Biochemist: The target is a bacterial Trm112 family protein.

Its sequence is: MPTVAPDLVEILICPETKQPVRLMNAAELSRLNERIRGGALRNRGGGEVKQELAEALVREDGRVAYPVDDGIPVMLVEESIELG

The starting nanobody is: EVQLVESGGRLVRTGGSLRLSCAASGYTFDDAVMGWFRQAPGKEREVVAAIRVYDGRTWYADSVKGRFTISRDNAKNTVYLQMNSLKPEDTAVYYCARLGGYGDDDGYDGKFAYWGQGTQVTVSS

Modelled complex:
Amino acid sequence: MPTVAPDLVEILICPETKQPVRLMNAAELSRLNERIRGGALRNRGGGEVKQELAEALVREDGRVAYPVDDGIPVMLVEESIELG
Amino acid sequence: EVQLVESGGRLVRTGGSLRLSCAASGYTFDDAVMGWFRQAPGKEREVVAAIRVYDGRTWYADSVKGRFTISRDNAKNTVYLQMNSLKPEDTAVYYCARLGGYGDDDGYDGKFAYWGQGTQVTVSS
Repeated sequence: MPTVAPDLVEILICPETKQPVRLMNAAELSRLNERIRGGALRNRGGGEVKQELAEALVREDGRVAYPVDDGIPVMLVEESIELG
Repeated sequence: EVQLVESGGRLVRTGGSLRLSCAASGYTFDDAVMGWFRQAPGKEREVVAAIRVYDGRTWYADSVKGRFTISRDNAKNTVYLQMNSLKPEDTAVYYCARLGGYGDDDGYDGKFAYWGQGTQVTVSS
């Protein structure tokens, strides 16, 4: 599986707020994937999040995650997940 | 409606050079991170270069470092990929992308709505 390059992540910014993003650590990702496995998680566009994520990016304020799909950041507000 | 149109792909020989262009319409690049990714048949997608448009900071995949250069022309709302020392393994459809979402109602139905239709680069031995 391709993984996103950490130095690419360093130039990425949230499209909504222009805050930096970073890779989710293993603990954060595990908790997000538990919510996904629970079957009721919806992204901000209202779509059901059905597949666990191998990688995700978290916004500096900790409030929003963006999925990474096969090493490609999906920096779309509608695909983002609010992190309580 | 936001549209990205890639152009410049063609057949070139190993060792050749090629410049791809990506023109955007329907928005200004201002705060975008723009990039190029490629996909060959049966291969996974690979982000090869990115540029943070507002300050010009760049990133390159190891597979293309030293051979490819991403640049921008903000007056033309255009991003370029200069490809030098091309190899057969560079053969792919190349897509220009906003590496970041655009959350308006411009007809987006999936992740690829922010990626153009692509331009074929073929590098012959």

Structural biologist: All structures and effects on binding here are computed predictions, untested by experiment.

Biochemist: What does Asp31Val + Val33Phe + Trp59Lys do to the nanobody?

Structural biologist: In CDR1, Asp31 forms a salt bridge with target Lys18, and Val33 rests against target Ile11 and Leu12. In CDR2, Trp59 covers target Ala5, Asp7 and Leu8 and hydrogen-bonds to Asp7. The predicted effect is strongly negative, and no reliable binding pose emerges. Losing a charge pair while disturbing two packing sites probably costs too much, though the contributions cannot be separated.

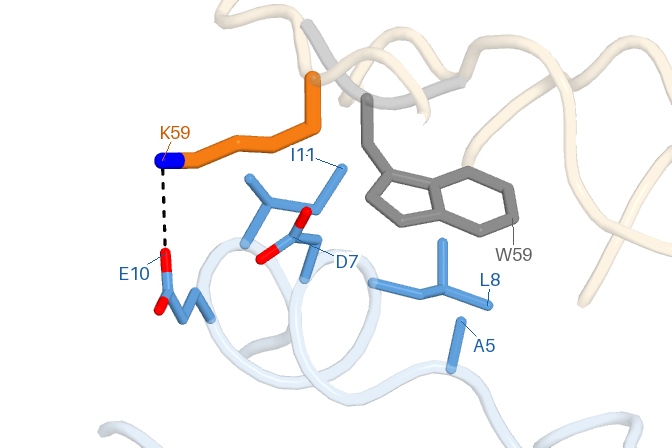
Trp59Lys is shown near target Ala5, Asp7, Leu8, Glu10 and Ile11, with the old side chain gray, the new one orange and target residues blue. In every panel, a dashed line is a polar contact in that particular model; the discussion ignores those that don't recur across predictions.

Biochemist: What about Val33Leu + Gly101Val?

Structural biologist: Val33 sits on target Ile11 and Leu12, while Gly101 in CDR3 grazes target Pro15, Met75 and Leu76. The variant is inferior by the score to the starting design. Its placement is uncertain, so crowding by the larger side chains is only a guess.

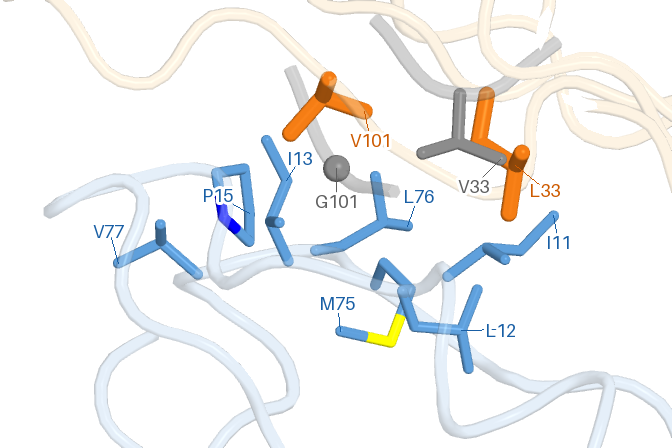
Val33Leu + Gly101Val is shown with target Ile11, Leu12, Ile13, Pro15, Met75, Leu76 and Val77.

Biochemist: And Ala50Trp alone?

Structural biologist: Ala50 in CDR2 lightly touches target Leu8 and Ile11. The replacement is predicted to be highly deleterious, leaving no dependable pose. There is probably too little room for an indole ring against that target helix.

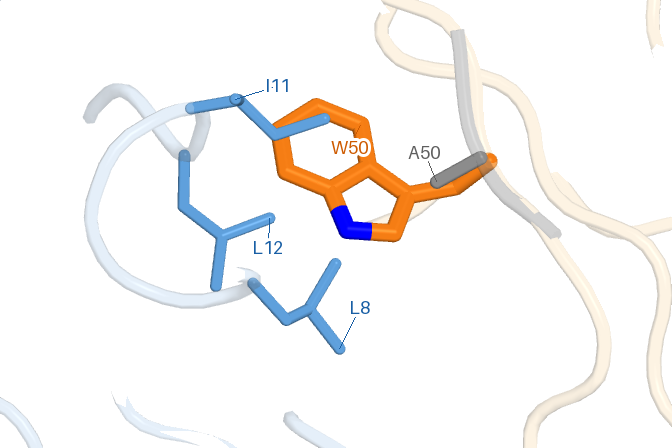
Ala50Trp is laid onto the earlier design's pose beside target Leu8, Ile11 and Leu12.

Biochemist: How does Gly101Tyr + Tyr108Ile fare?

Structural biologist: Both lie in CDR3, where Gly101 skims target Pro15, Met75 and Leu76 and Tyr108 has no stable partner. The pair is predicted to be neutral, so the starting design remains the current lead. The pose shifts, and neither new side chain holds a contact, suggesting that both are accommodated without adding anything.

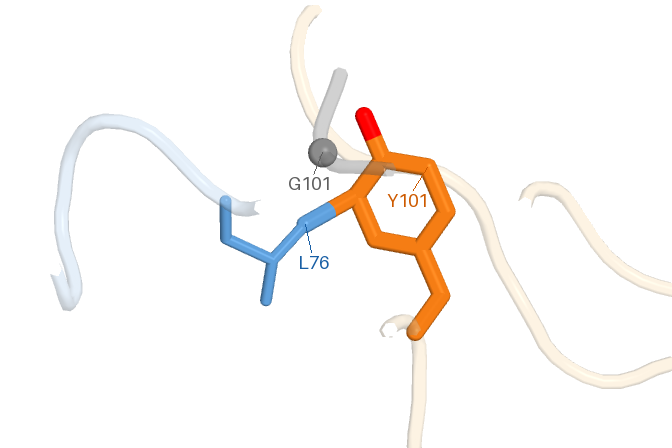
Gly101Tyr appears near target Leu76, with the old binder laid onto the new pose.

Biochemist: What happens with Arg52Lys + Gly100Arg + Tyr108Val?

Structural biologist: Arg52 in CDR2 hydrogen-bonds to the backbone of target Ile11. In CDR3, Gly100 just reaches target Met75, and Tyr108 makes no lasting contact. This variant is far inferior by the score and cannot be placed with confidence. Lysine may miss the backbone bond, or arginine may be too large at position 100.

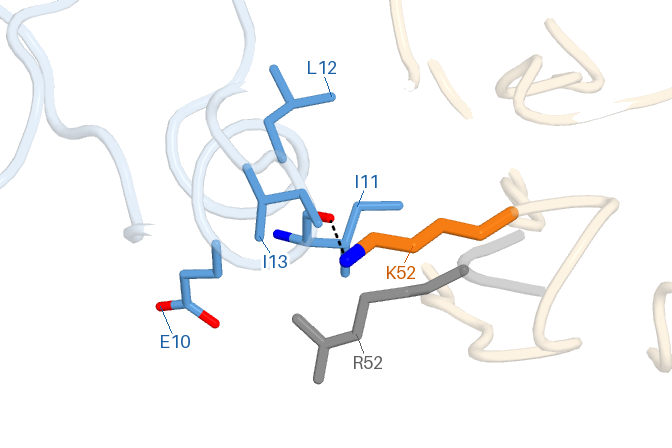
Arg52Lys is shown beside target Glu10, Ile11, Leu12 and Ile13.

Biochemist: What does Val33Ser do?

Structural biologist: Val33 meets target Ile11 and Leu12, and the predicted effect of serine there is negative. No clear pose results, but a small polar group plausibly suits this greasy patch poorly. Since the leucine and phenylalanine variants also lose ground, albeit with other replacements, both size and hydrophobicity may matter.

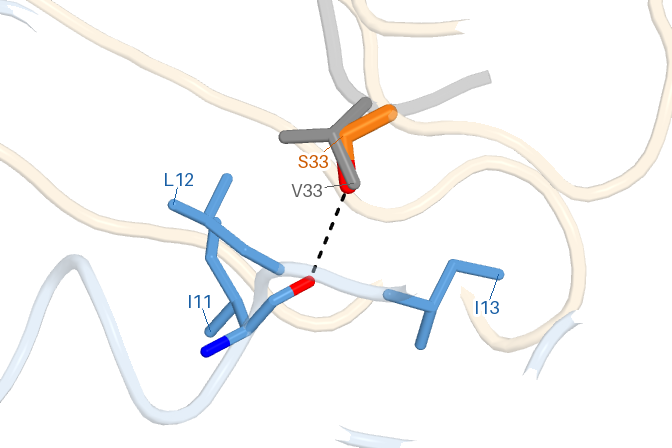
Val33Ser is shown with target Ile11, Leu12 and Ile13.

Biochemist: And Arg57Lys?

Structural biologist: Arg57 in CDR2 makes a salt bridge with target Glu10 and leans on target Ile11. The variant is about level by the score and is not kept. Lysine retains the packing but loses the bridge, which suggests that this charge pair contributes little.

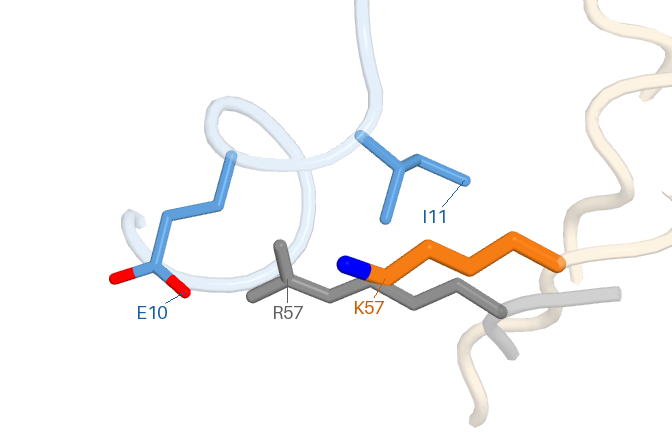
Arg57Lys is shown next to target Glu10 and Ile11.

Biochemist: How about Tyr102Leu + Asp106Tyr?

Structural biologist: In CDR3, Tyr102 only brushes target Leu76, and Asp106 has no regular partner. The pair is predicted to be beneficial, and this variant becomes the current lead. Leu102 lies against target Glu16 and Lys18, and Tyr106 grazes target Glu78, while framework Glu44 leaves target Pro2. The new packing may help, as may removing a negative charge near an acidic stretch of the target.

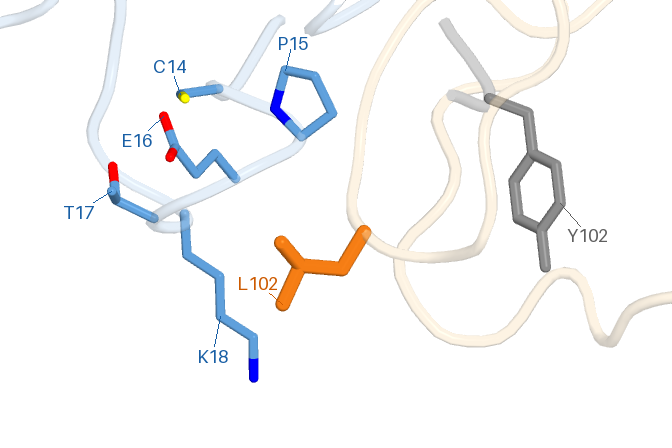
Tyr102Leu appears near target Cys14 through Lys18, with the old binder laid onto the new pose.

Biochemist: On that background, what does Trp59Arg + Gly100Tyr + Gly101Lys do?

Structural biologist: Trp59 spans target Ala5, Asp7 and Leu8. Gly100 lightly touches target Ile13 and Met75, and Gly101 skims target Ile13, Cys14 and Pro15. The predicted effect is negative, with no trustworthy pose. Losing the aromatic face or enlarging both glycines could be responsible.

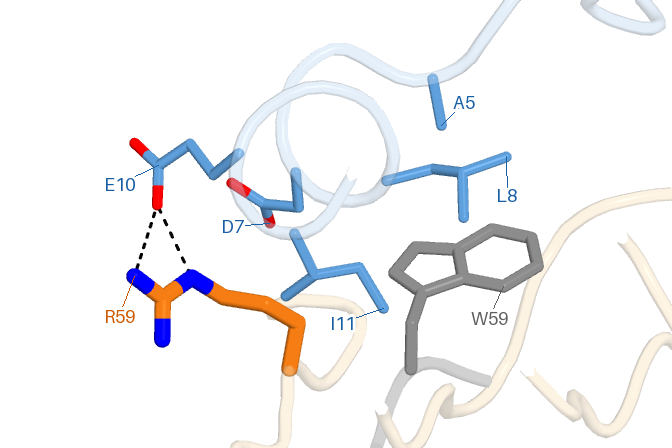
Trp59Arg is shown with target Ala5, Asp7, Leu8, Glu10 and Ile11.

Biochemist: What about Leu99Phe + Leu102Tyr + Gly103Arg?

Structural biologist: In CDR3, Leu99 contacts target Leu12, Leu102 lies on target Glu16 and Lys18, and Gly103 just reaches target Pro15. The variant is superior by the score and becomes the current lead.

In a shifted pose, Phe99 spans target Leu12 and Pro73, and the restored Tyr102 rests on target Val77 and Glu78. Arg103 packs against target Glu78, makes a backbone hydrogen bond with it, and forms a salt bridge with target Glu79. Gly101 now pairs backbone to backbone with target Met75 and Val77. Binder Lys111 gains packing against target Asp69, while binder Arg45 leaves target Ile72. The likely benefit is a loop matching this stretch in both backbone geometry and charge, though no single replacement can be credited.

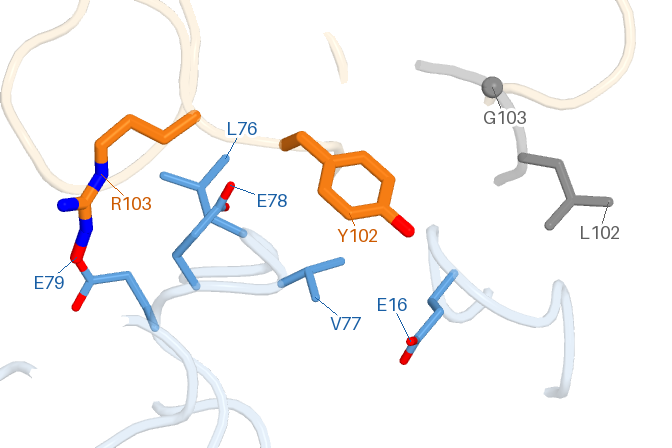
Leu102Tyr + Gly103Arg appears near target Glu16 and Leu76 through Glu79, with the old binder laid onto the new pose.

Biochemist: How does Phe99Ile + Gly101Ile compare?

Structural biologist: Phe99 covers target Leu12 and Pro73, and Gly101 bonds to the backbone of target Met75 and Val77. The pair is predicted to be strongly deleterious. The pose moves, Ile99 keeps only Leu12, and Ile101 touches target Leu76 without the backbone bonds. Binder Tyr102 loses its packing, and binder Arg103 loses its backbone bond while gaining contact with Leu76. Beta-branched side chains may push the loop out of alignment.

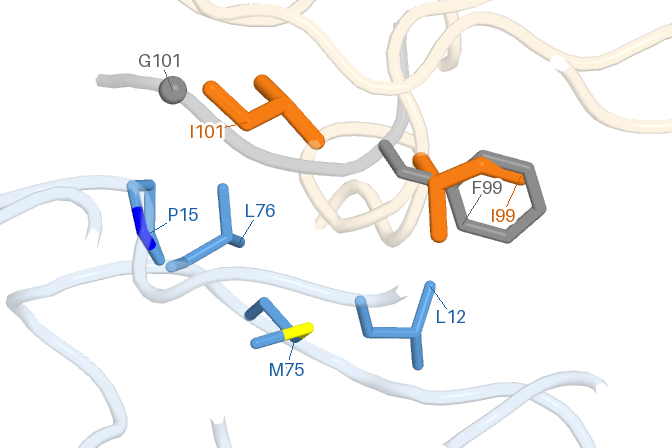
Phe99Ile + Gly101Ile appears near target Leu12, Pro15, Met75 and Leu76, with the old binder laid onto the new pose.

Biochemist: And Tyr54Asn + Gly100Ala?

Structural biologist: Tyr54 in CDR2 has no persistent target contact, and Gly100 brushes target Pro15 and Met75. The predicted effect is negative. Asn54 is likewise unengaged, while Ala100 packs against both of those target residues, so the contacts do not explain the decline. The loop may need glycine's flexibility.

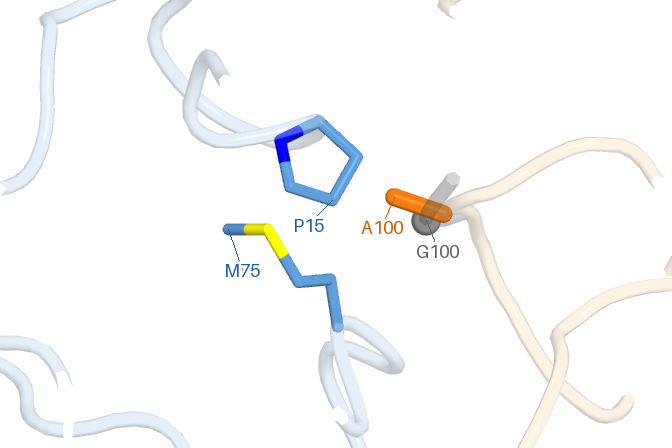
Gly100Ala is shown beside target Pro15 and Met75.

Biochemist: What comes of Phe99Asn + Phe112Tyr?

Structural biologist: Phe99 lies on target Leu12 and Pro73, and Phe112, also in CDR3, on target Ile72. By the score, the variant is far inferior to the current lead. Asn99 touches target Met75 instead, and Tyr112 holds no contact. Framework Arg45 and Val47 pick up target Ile72 and Leu8, respectively, but binder Arg52 loses its packing against target Ile11, and binder Lys111 loses both packing and salt bridge with target Asp69. A polar amide in the hydrophobic site at position 99 is a plausible cause, though it is not isolated.

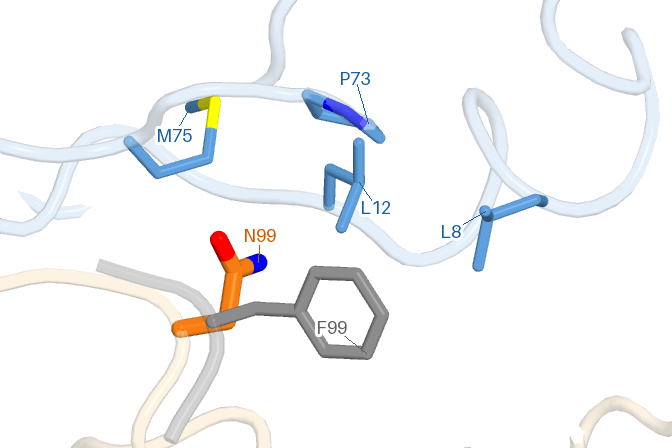
Phe99Asn is shown among target Leu8, Leu12, Pro73 and Met75.

Biochemist: What does Trp59Asn do by itself?

Structural biologist: Trp59 covers target Ala5, Asp7 and Leu8, with a hydrogen bond to Asp7. The replacement is predicted to be deleterious. Asn59 touches target Asp7, Leu8 and Ile11 but lacks the Ala5 contact and the hydrogen bond, and binder Lys111 parts from target Asp69. Tryptophan's broad ring and hydrogen-bond donor seem hard to replace, consistent with the lysine and arginine variants.

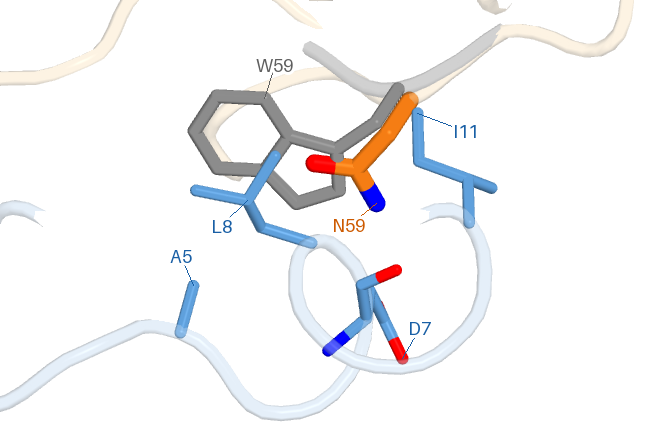
Trp59Asn is shown with target Ala5, Asp7, Leu8 and Ile11.

Biochemist: And Phe112Glu?

Structural biologist: Phe112 rests against target Ile72. The predicted effect is positive, making this the current lead. Glu112 has no stable target contact, but framework Phe37 and Arg45 now meet Ile72, and framework Val47 reaches target Leu8. Binder Lys111 stops packing against target Asp69. Removing the ring may let the target settle against the framework, so the gain is probably indirect.

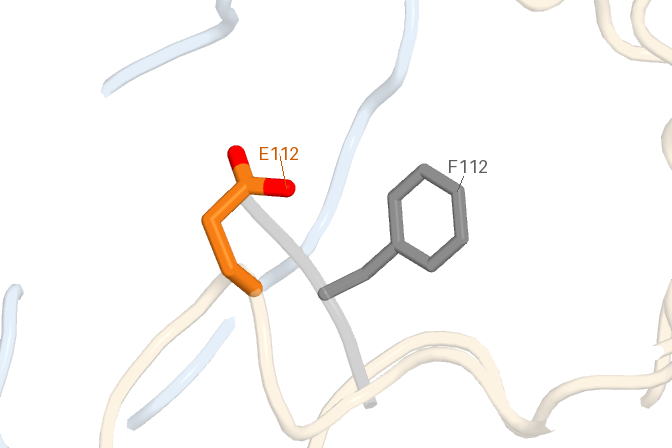
Phe112Glu is shown with the old binder laid onto the new pose and no target residue close enough to draw.

Biochemist: What about Thr58Leu + Tyr102Arg + Tyr114Met?

Structural biologist: Thr58 in CDR2 grazes target Ile11. In CDR3, Tyr102 lies on target Val77 and Glu78, and Tyr114 on target Val74. The variant is inferior by the score. Leu58 and Arg102 find no lasting partners, while Met114 touches target Val74 and Leu76. Framework Glu44 moves from near target Asp70 to target Met1, and framework Arg45 bonds to the backbone of target Asp69. Binder Val47 and Phe99 lose target Ile72 and Leu8, respectively. The lost hydrophobic packing may outweigh the gains.

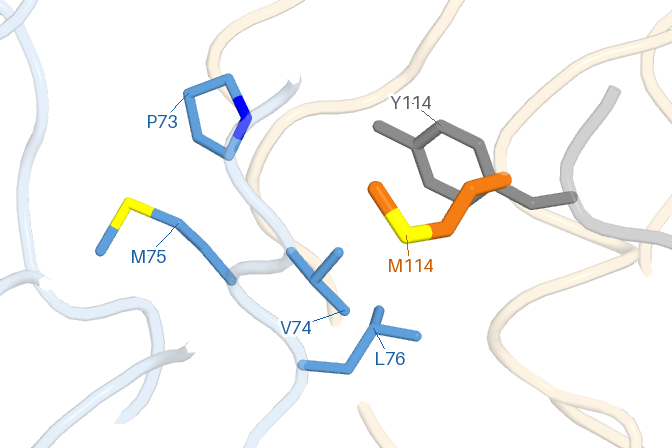
Tyr114Met is shown beside target Pro73, Val74, Met75 and Leu76.

Biochemist: How does Gly100Tyr + Gly101Leu fare?

Structural biologist: Gly100 skims target Pro15, Met75 and Leu76, and Gly101 pairs with the backbone of target Met75 and Val77. The predicted effect is strongly negative. Yet Tyr100 packs against Pro15 and Met75, and Leu101 keeps both backbone bonds while touching target Val74. These contacts do not account for the result, although strain in the loop might.

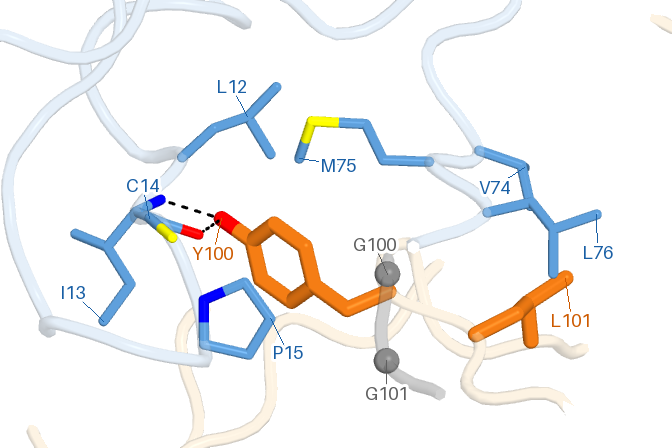
Gly100Tyr + Gly101Leu is shown with target Leu12 through Pro15 and Val74 through Leu76.

Biochemist: Which design ranks highest overall?

Structural biologist: The one carrying Leu99Phe + Gly103Arg + Asp106Tyr + Phe112Glu, with position 102 back at tyrosine. It is far superior to the start by the score, and its interface is confidently predicted.

Its sequence is: EVQLVESGGRLVRTGGSLRLSCAASGYTFDDAVMGWFRQAPGKEREVVAAIRVYDGRTWYADSVKGRFTISRDNAKNTVYLQMNSLKPEDTAVYYCARFGGYRDDYGYDGKEAYWGQGTQVTVSS

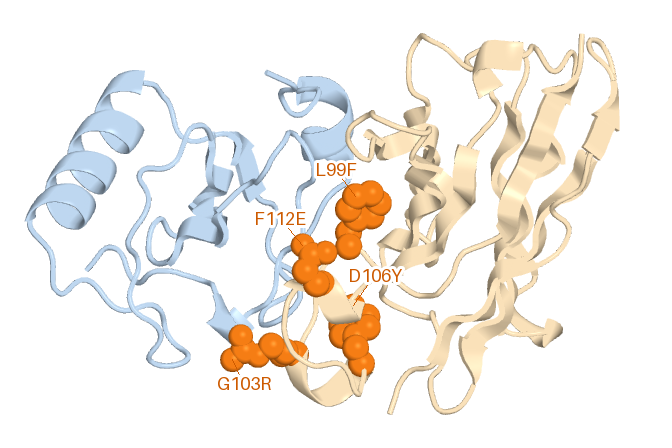
The whole final complex shows the target in pale blue and the binder in pale orange, with side chains that differ from the start as orange spheres.

Biochemist: So what does this target want from a binder?

Structural biologist: The predictions favor hydrophobic cover for target Leu8, Ile11 and Leu12, using a compact valine at binder position 33, tryptophan at 59 and phenylalanine at 99. Around that patch, binder Arg52 bonds to the target backbone and binder Asp31 pairs with target Lys18, while position 57 accepts arginine or lysine.

Along target Met75 to Glu79, they favor a closely fitted CDR3, with glycines at 100 and 101, an aromatic side chain at 102 and a positive one at 103. Much of that evidence comes from combined replacements. Target Ile72 appears best served by framework Phe37, Arg45, Val47 and Trp115, with glutamate preferred over phenylalanine at binder position 112.

The predictions argue against bulk at binder positions 50 and 100, small polar residues at 33, 59 and 99, and enlarging Gly101 once its backbone is paired with the target. Extra contacts alone do not reliably improve predicted binding.